# Variants of an antibody Fv against urease subunit gamma

Target, urease subunit gamma: MHLSPQEKDKLLIVTAALLAERRLNRGLKLNHPEAVAWLSFLVLEGARDGKSVAELMQEGTTWLSRNQVMDGIPELVQEVQIEAVFPDGTKLVTLHDPIR

Starting Fv, with the heavy chain (HC) and light chain (LC) each numbered sequentially: VH: QVQLVQSGAEVKKPGASVKVSCKASGYTFTDYIIHWVRQAPGQGLEWMGRINPKDGDTKYAPRLQDRVTMTRDTSTSTVYMELSSLRSEDTAVYYCARYDYFERSLDYWGQGTTVTVSS VL: DVVMTQSPLSLPVTLGQPASISCKSSQSLLALLGENLLNWFQQRPGQSPRRLIYEGSNRASGVPDRFSGSGSGTDFTLKISRVEAEDVGVYYCMQNYLQSLTFGQGTRLEIK

Folding the sequences together gives this model.
């Protein structure tokens, strides 16, 4: 069995999210890939938990604040888009200006 | 040995400001985040915020963010917590505490600074 | 916000007897790599807090082995196997998940 490109991308997201969580718990700021991975991971987990796209888009603006990321990251991360598997199918979630 | 030594007790009137200092020694000052925690008489511990001495970055408790300011002076290895627009409910002992990122915990605490707000 | 609830709030104990303090979190404190971001502190009368336990169960340096922490996720316990006179004080649990600190209300341990 081989992983699809999409399965490989999700594994990379999960791995980077593990690192991001550890850095946040150390009191360190996330870099760009870590911030995107953390937000993407929370969308993927929320979708599997049965949250709606609307709930995730609203909640996603509260998951990272400006002091949790390096300077300039909030302005670089204007959107995070991720396809997530919900109980009723695969849907696209877009977080708009999620780091406030 | 790691040591956090705070400034002395203060008595203030409502509406004034207070600035408490916390001088660190026995370790590399800029390597550890400092948290501030207060305790009103007979009450539990309340987190106020924290400062990263390396770059001065701060995060404050939402209840206090409009009135609290934390700063540091790397040349003296000292952090400061300033609370403005004081009220009688701000009467408390104020502690600084060092965050150990390996153990993800507050490993050393200052001796505390009593701030009394009375009219 | 994460709410930390301790019980009991008052704990009278006879010298030499065991003591147990519960701490419950409104959400899981278990990080993805399996760490529990839960700490226990002791505050003796008139003194600053002193760290006892970090990451749920790890005893801090200099803390006697009669103190132990256990639990995971949302439910945590601090145990003192044999209470001594020097153990009088208030005990706090604290969560520090993602550097947003919250303390329990405290448990006052007294010798009866």
């Amino acid at each position: 069995m081989h992983l699809s490109p999409q399965e490989k991308d999700k594994l990379l997201i999960v791995t980077a999210a593990l690192l991001a969580e550890r850095r946040l718990n150390r009191g360190l700021k996330l870099n760009h890939p870590e911030a995107v991975a953390w937000l993407s991971f929370l969308v993927l987990e929320g979708a599997r938990d049965g949250k709606s796209v609307a709930e995730l888009m609203q909640e996603g603006t509260t998951w990272l604040s400006r002091n949790q990321v390096m300077d300039g990251i909030p302005e670089l991360v204007q959107e995070v888009q991720i396809e997530a598997v919900f109980p009723d199918g695969t849907k696209l979630v877009t977080l708009h200006d999620p780091i406030r | 040995q790691v040591q956090l030594v705070q400034s002395g007790a203060e008595v203030k009137k409502p509406g004034a400001s207070v600035k408490v200092s916390c001088k660190a020694s026995g370790y590399t000052f800029t390597d550890y985040i400092i948290h501030w925690v207060r305790q009103a008489p007979g009450q539990g511990l309340e987190w106020m915020g924290r400062i990263n001495p390396k770059d001065g970055d701060t995060k404050y408790a939402p209840r206090l963010q409009d009135r609290v300011t934390m700063t540091r002076d790397t040349s003296t290895s000292t952090v400061y917590m300033e609370l403005s627009s004081l009220r009688s409910e701000d009467t408390a002992v104020y502690y600084c505490a060092r965050y150990d990122y390996f153990e993800r915990s507050l490993d050393y605490w200052g001796q505390g600074t009593t701030v009394t707000v009375s009219s | 916000d994460v709410v930390m609830t301790q019980s009991p709030l008052s704990l009278p104990v006879t010298l030499g007897q065991p003591a147990s303090i519960s701490c419950k979190s409104s959400q899981s404190l278990l990080a993805l790599l399996g760490e529990n971001l839960l700490n226990w502190f002791q505050q003796r009368p008139g003194q600053s807090p002193r760290r006892l336990i970090y990451e749920g169960s790890n005893r801090a340096s200099g803390v006697p082995d009669r103190f132990s922490g256990s639990g995971s996720g949302t439910d945590f316990t601090l145990k003192i196997s044999r209470v001594e006179a020097e153990d009088v004080g208030v005990y706090y649990c604290m969560q520090n998940y993602l550097q947003s600190l919250t303390f329990g209300q405290g448990t006052r341990l007294e010798i009866k």

All structures and binding outcomes described here are computed predictions, not measurements.

## CDR-H3 and CDR-L3 along the target helix

Swapping in HC Y99→F + HC Y101→G, both in CDR-H3, is predicted to make the Fv a stronger binder than the starting design. HC F99 still lies against target R26, although it lacks the hydroxyl that bonded to the backbone of target N25. HC G101 gives up nearly all of the tyrosine's contact with target R26, while HC F102 and HC R104 now pack against that arginine. Removing a bulky ring may let the loop settle differently, but neither mutation is tested alone. Both are carried forward.

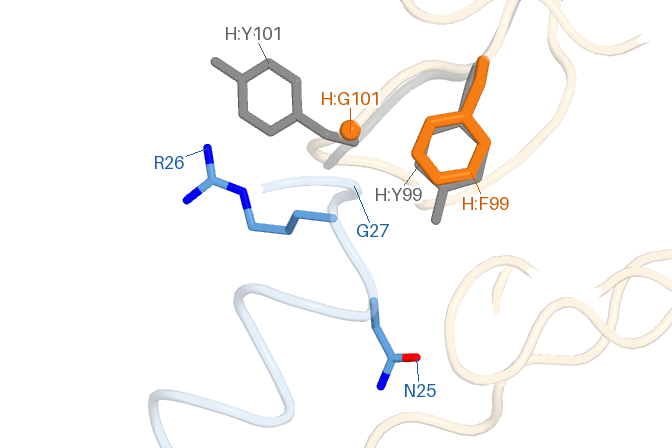
HC Y99→F + HC Y101→G beside target N25, R26 and G27, with old side chains in gray, new ones in orange and target residues in blue. The close-ups each come from a single predicted structure, whose polar contacts are dashed; the text follows the consensus of the predictions, so the two can differ.

When LC Y97→L + LC L98→D is applied in CDR-L3, binding is expected to weaken sharply. In the best design so far, LC Y97 hydrogen-bonds to target E21 and rests against target E21 and N25. LC L98 meets target L24 and bonds through its backbone to target N25. The variant cannot be placed reliably on the target, so its contacts are unknown. Leucine cannot supply the tyrosine's hydrogen bond, and aspartate is probably a poor neighbor for nonpolar target L24. Neither mutation is kept.

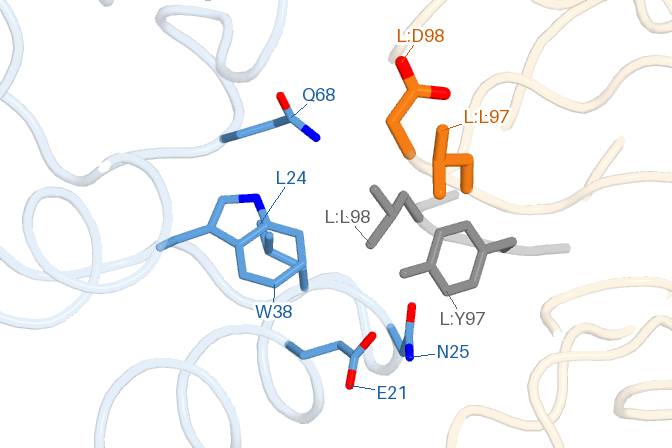
LC Y97→L + LC L98→D with target E21, L24, N25, W38 and Q68.

## CDR-H2 and the CDR3 loops

For HC D57→N + HC R104→F, the prediction in short is better binding. In CDR-H2, HC N57 loses the aspartate's salt bridge to target K29, but stays against that lysine and gains a hydrogen bond to the backbone of target N67. In CDR-H3, HC R104 held a positive charge near target R22. The phenylalanine packs against that residue instead and retains the contacts with target N25 and R26. LC Q99 also gains a hydrogen bond to the backbone of target N25. Relief of charge repulsion and the new bonds may all contribute, and both mutations join the best design so far.

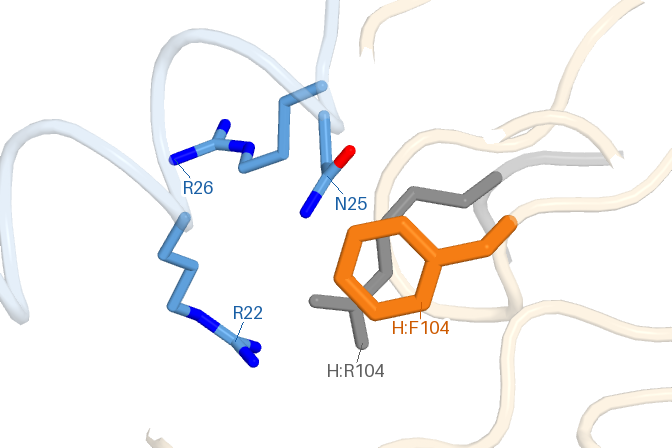
HC R104→F beside target R22, N25 and R26.

The main point about HC N57→S + LC L98→D is that it greatly weakens the predicted interaction. No dependable bound structure emerges. The shorter serine may fail to reach the backbone of target N67, while the aspartate again replaces a leucine that sits against target L24. Burying a carboxylate there would cost it favorable contact with water. The pair is set aside.

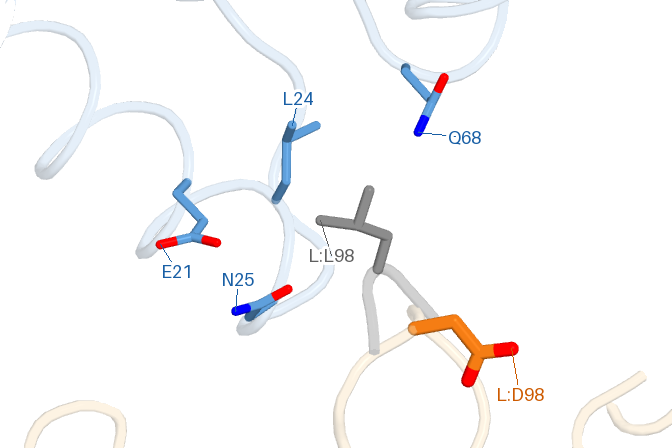
LC L98→D with target E21, L24, N25 and Q68.

The HC G101→A + LC L98→D variant is assessed next, and its modelled binding is far weaker than that of the best design so far. Its position on the target is again uncertain. Alanine adds only a methyl group to a CDR-H3 residue that grazes target R26, though it could restrict the loop's shape. LC L98→D has now accompanied a large loss with three different partners, which makes disruption of the nonpolar contact with target L24 the likelier cause. Neither mutation is adopted.

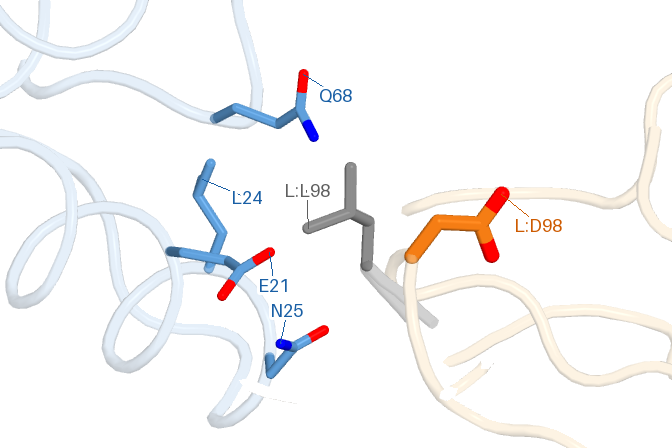
LC L98→D, with the variant laid onto the earlier design's pose, near target E21, L24, N25 and Q68.

Benchmarked against the best design so far, the HC N57→D + LC Y97→F variant ranks lower for predicted binding. HC D57 still touches target K29, but it loses the bond to the backbone of target N67 and forms no salt bridge in this model. LC F97 stays against target E21 without hydrogen-bonding to it, and no longer packs on target N25. Either lost hydrogen bond could account for the decline, and HC N57 and LC Y97 remain in place.

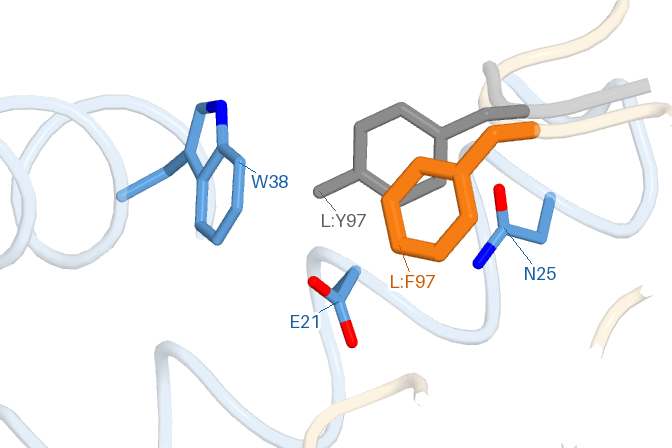
LC Y97→F beside target E21, N25 and W38.

## CDR-L1 and the heavy-chain loops

Swapping in HC F102→Q + LC E35→D is predicted to leave the Fv about as good a binder as before. In CDR-H3, the ring that lay against target R26 gives way to a glutamine that only brushes target R22 and R26. In CDR-L1, the shorter aspartate preserves the salt bridge to target R22. This suggests that the ring is dispensable and that either acid can serve, although opposing effects could also cancel. The best design so far is unchanged.

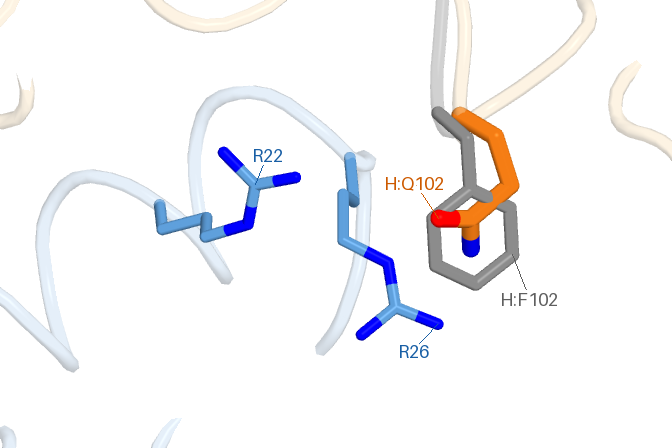
HC F102→Q beside target R22 and R26.

When HC N57→D + LC L32→N is applied, binding is expected to weaken. HC D57 this time forms a salt bridge with target K29, but again lacks the bond to the backbone of target N67. In CDR-L1, LC L32 nestles against target L18, E21 and F41, with its backbone bonded to target E21. Asparagine keeps most of this and adds a hydrogen bond to target E21, yet loses target F41. The new polar contacts apparently do not repay what is lost, perhaps because an amide suits this partly nonpolar patch less well than leucine. The variant is dropped.

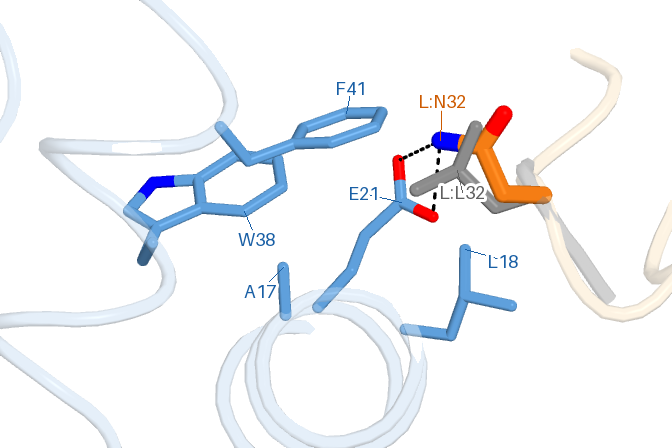
LC L32→N among target A17, L18, E21, W38 and F41.

For HC F104→L + LC L33→Q, the computed result in brief is better binding. HC L104 contacts target R22, N25 and R26 as the phenylalanine did, with a smaller side chain that is still uncharged. In CDR-L1, LC L33 touched target L18 and R22. The glutamine leaves the arginine but stays on target L18 and hydrogen-bonds to its backbone. HC F102 loses its packing on target R26, in keeping with the earlier sign that this contact matters little. The new bond, a better fit of the leucine, or both may explain the gain, and both mutations are carried forward.

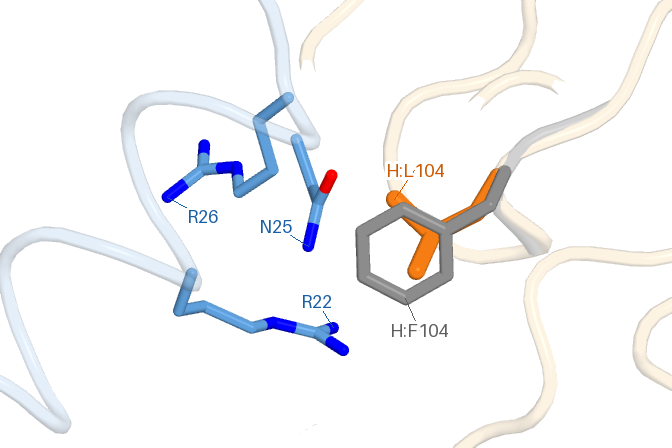
HC F104→L beside target R22, N25 and R26.

## The helix face from target L18 to R26

The main point about LC Y97→N + LC L98→H is that it severely weakens the modelled interaction. The prediction gives no trustworthy arrangement of the complex. Asparagine is probably too short to reproduce the tyrosine's hydrogen bond to target E21 together with its packing on target N25. Histidine would bring a polar ring to target L24 in place of a matching aliphatic side chain. CDR-L3 is left as it was.

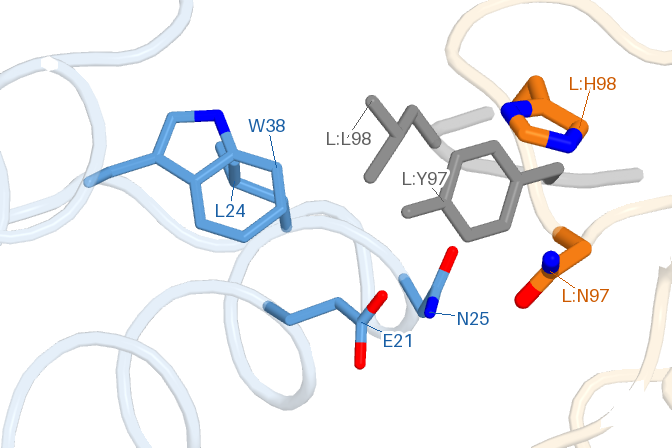
LC Y97→N + LC L98→H, with the variant laid onto the earlier design's pose, near target E21, L24, N25 and W38.

In the HC L104→K + LC L32→A variant, predicted binding is far weaker than that of the best design so far. With no reliable pose, the explanation rests on the former contacts. Lysine would return a positive charge to the neighborhood of target R22 and R26, and alanine would remove most of the side chain that reaches target L18 and F41. Either change could be costly, and neither is retained.

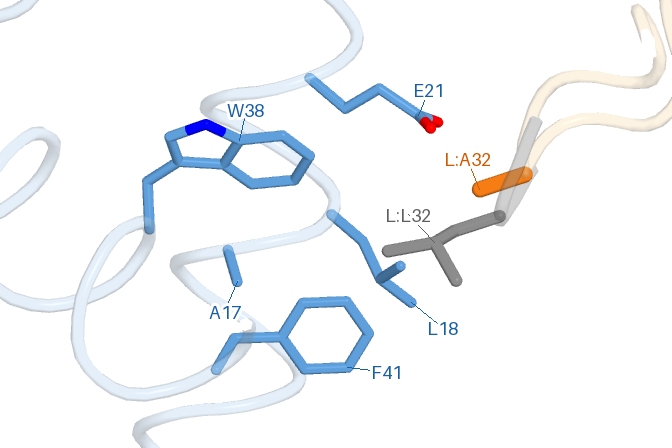
LC L32→A among target A17, L18, E21, W38 and F41.

Compared with the best design so far, the HC F99→N + HC L104→R variant ranks much lower for computed binding. HC N99 makes no lasting contact with the target, whereas the phenylalanine lay against target R26. HC R104 still touches target N25, but no longer packs on target R22 or R26 and places its charge close to the former. LC Q33 also loses its bond to the backbone of target L18. Charge repulsion and the loss of packing on both arginines probably compound each other. The pair is discarded.

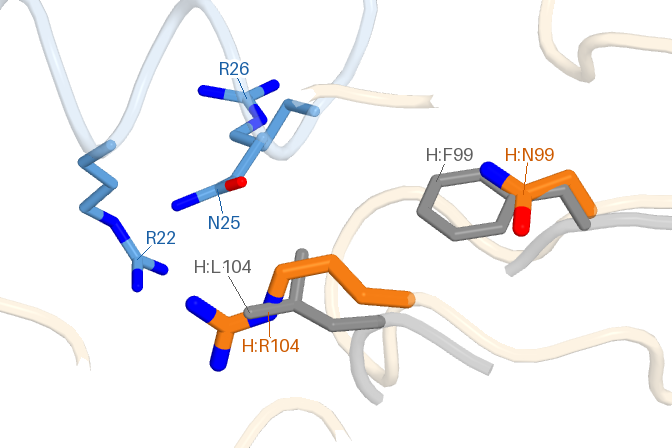
HC F99→N + HC L104→R beside target R22, N25 and R26.

## The target K29 loop and the adjoining helix

Swapping in HC N52→V + HC D55→R, both in CDR-H2, is predicted to leave the Fv a weaker binder. HC N52 only skims target G27 and L28, and valine keeps a faint contact with the glycine. HC D55 forms a salt bridge with target K29, so arginine turns a pair of opposite charges into a pair of like ones. The hydrogen bonds from HC N57 and HC T58 to target N67 also disappear. The charge reversal seems the likelier cause, though valine may alter the loop as well. Neither mutation is kept.

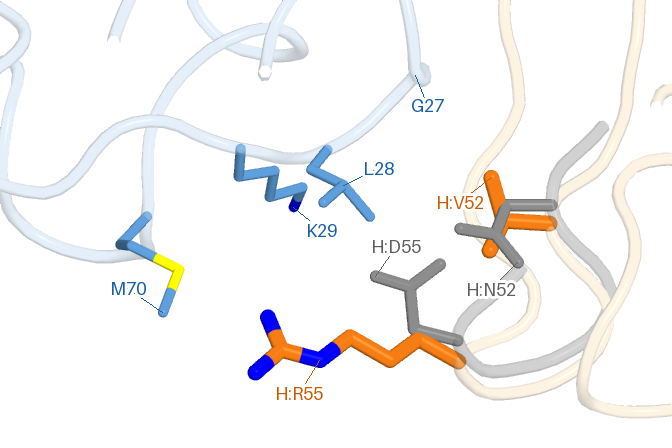
HC N52→V + HC D55→R with target G27, L28, K29 and M70.

When LC L37→S + LC Y97→I is applied, binding is expected to fall steeply. LC L37 in CDR-L1 and LC Y97 in CDR-L3 both rest against target N25 in the best design so far, whereas the variant has no well-defined placement. Serine offers less surface for packing, and isoleucine lacks both the ring and the hydroxyl that engage target E21. The result fits the other losses seen with replacements of LC Y97, without isolating that position. The variant is not carried forward.

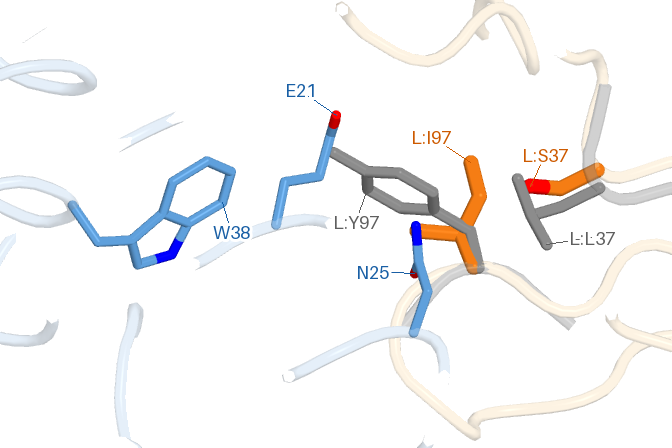
LC L37→S + LC Y97→I beside target E21, N25 and W38.

Benchmarked against the best design so far, the HC L104→R + LC L30→E variant ranks lower for predicted binding. LC position 30, in CDR-L1, has no persistent target contact as either leucine or glutamate. HC R104 again sits near the like charge of target R22 and keeps only the packing on target N25. The LC E35 salt bridge to target R22 and the LC Q33 bond to target L18 are both lost. The arginine is the more direct explanation, although the glutamate could disturb CDR-L1 indirectly. Both mutations are set aside.

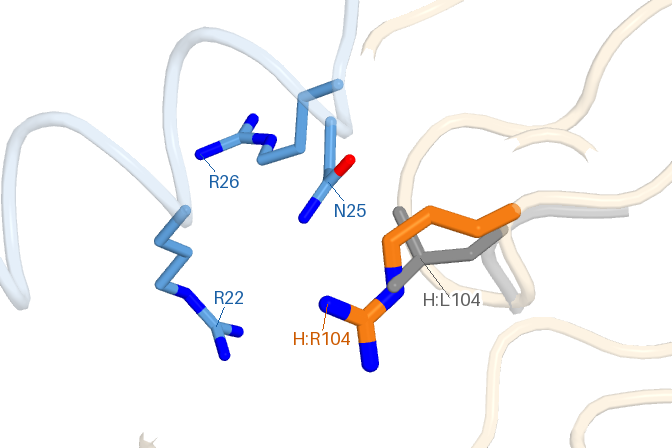
HC L104→R beside target R22, N25 and R26.

## The whole interface

The best design overall carries HC D57→N + HC Y99→F + HC Y101→G + HC R104→L + LC L33→Q. Its predicted binding is far better than that of the starting design, and its interface is modelled with confidence.

Its sequence: VH: QVQLVQSGAEVKKPGASVKVSCKASGYTFTDYIIHWVRQAPGQGLEWMGRINPKDGNTKYAPRLQDRVTMTRDTSTSTVYMELSSLRSEDTAVYYCARFDGFELSLDYWGQGTTVTVSS VL: DVVMTQSPLSLPVTLGQPASISCKSSQSLLALQGENLLNWFQQRPGQSPRRLIYEGSNRASGVPDRFSGSGSGTDFTLKISRVEAEDVGVYYCMQNYLQSLTFGQGTRLEIK

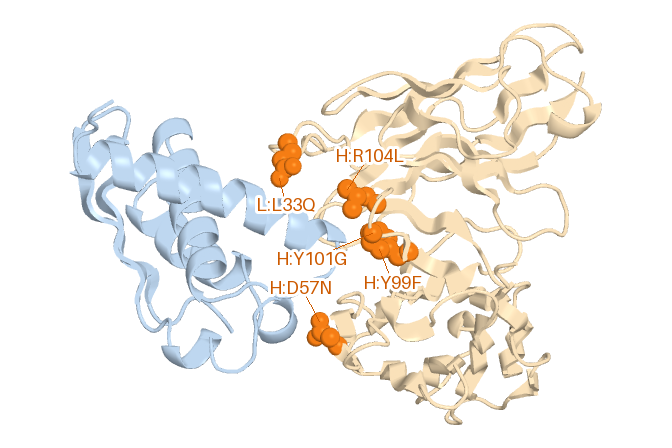
The whole final complex, with the target in pale blue, the binder in pale orange and the side chains that differ from the start as orange spheres.

The predictions favor a binder that covers the target helix from L18 to R26 with largely nonpolar side chains and a few well-placed polar groups. Because mutations come in pairs, the preference at each position is an inference. On the light chain, the favored residues are LC L32 against target L18 and F41, LC L98 against target L24, and LC Y97, which both packs on and hydrogen-bonds to target E21. They are supported by LC L37 on target N25, LC Q33 bonding to the backbone of target L18, and an acid of either length at LC position 35 opposite target R22.

On the heavy chain, the predictions favor an uncharged, hydrophobic residue such as leucine or phenylalanine at HC position 104, beside target R22 and R26, and a ring at HC position 99 against target R26. Polar partners suit the CDR-H2 edge, where HC D55 pairs with target K29 and HC N57 bonds to the backbone of target N67. The rings at HC positions 101 and 102 appear dispensable.

The predictions disfavor positive charge at HC positions 55 and 104, which face basic target residues. They also weigh against a charged or polar residue at LC position 98, a small or polar one at LC position 32, and loss of the tyrosine at LC position 97.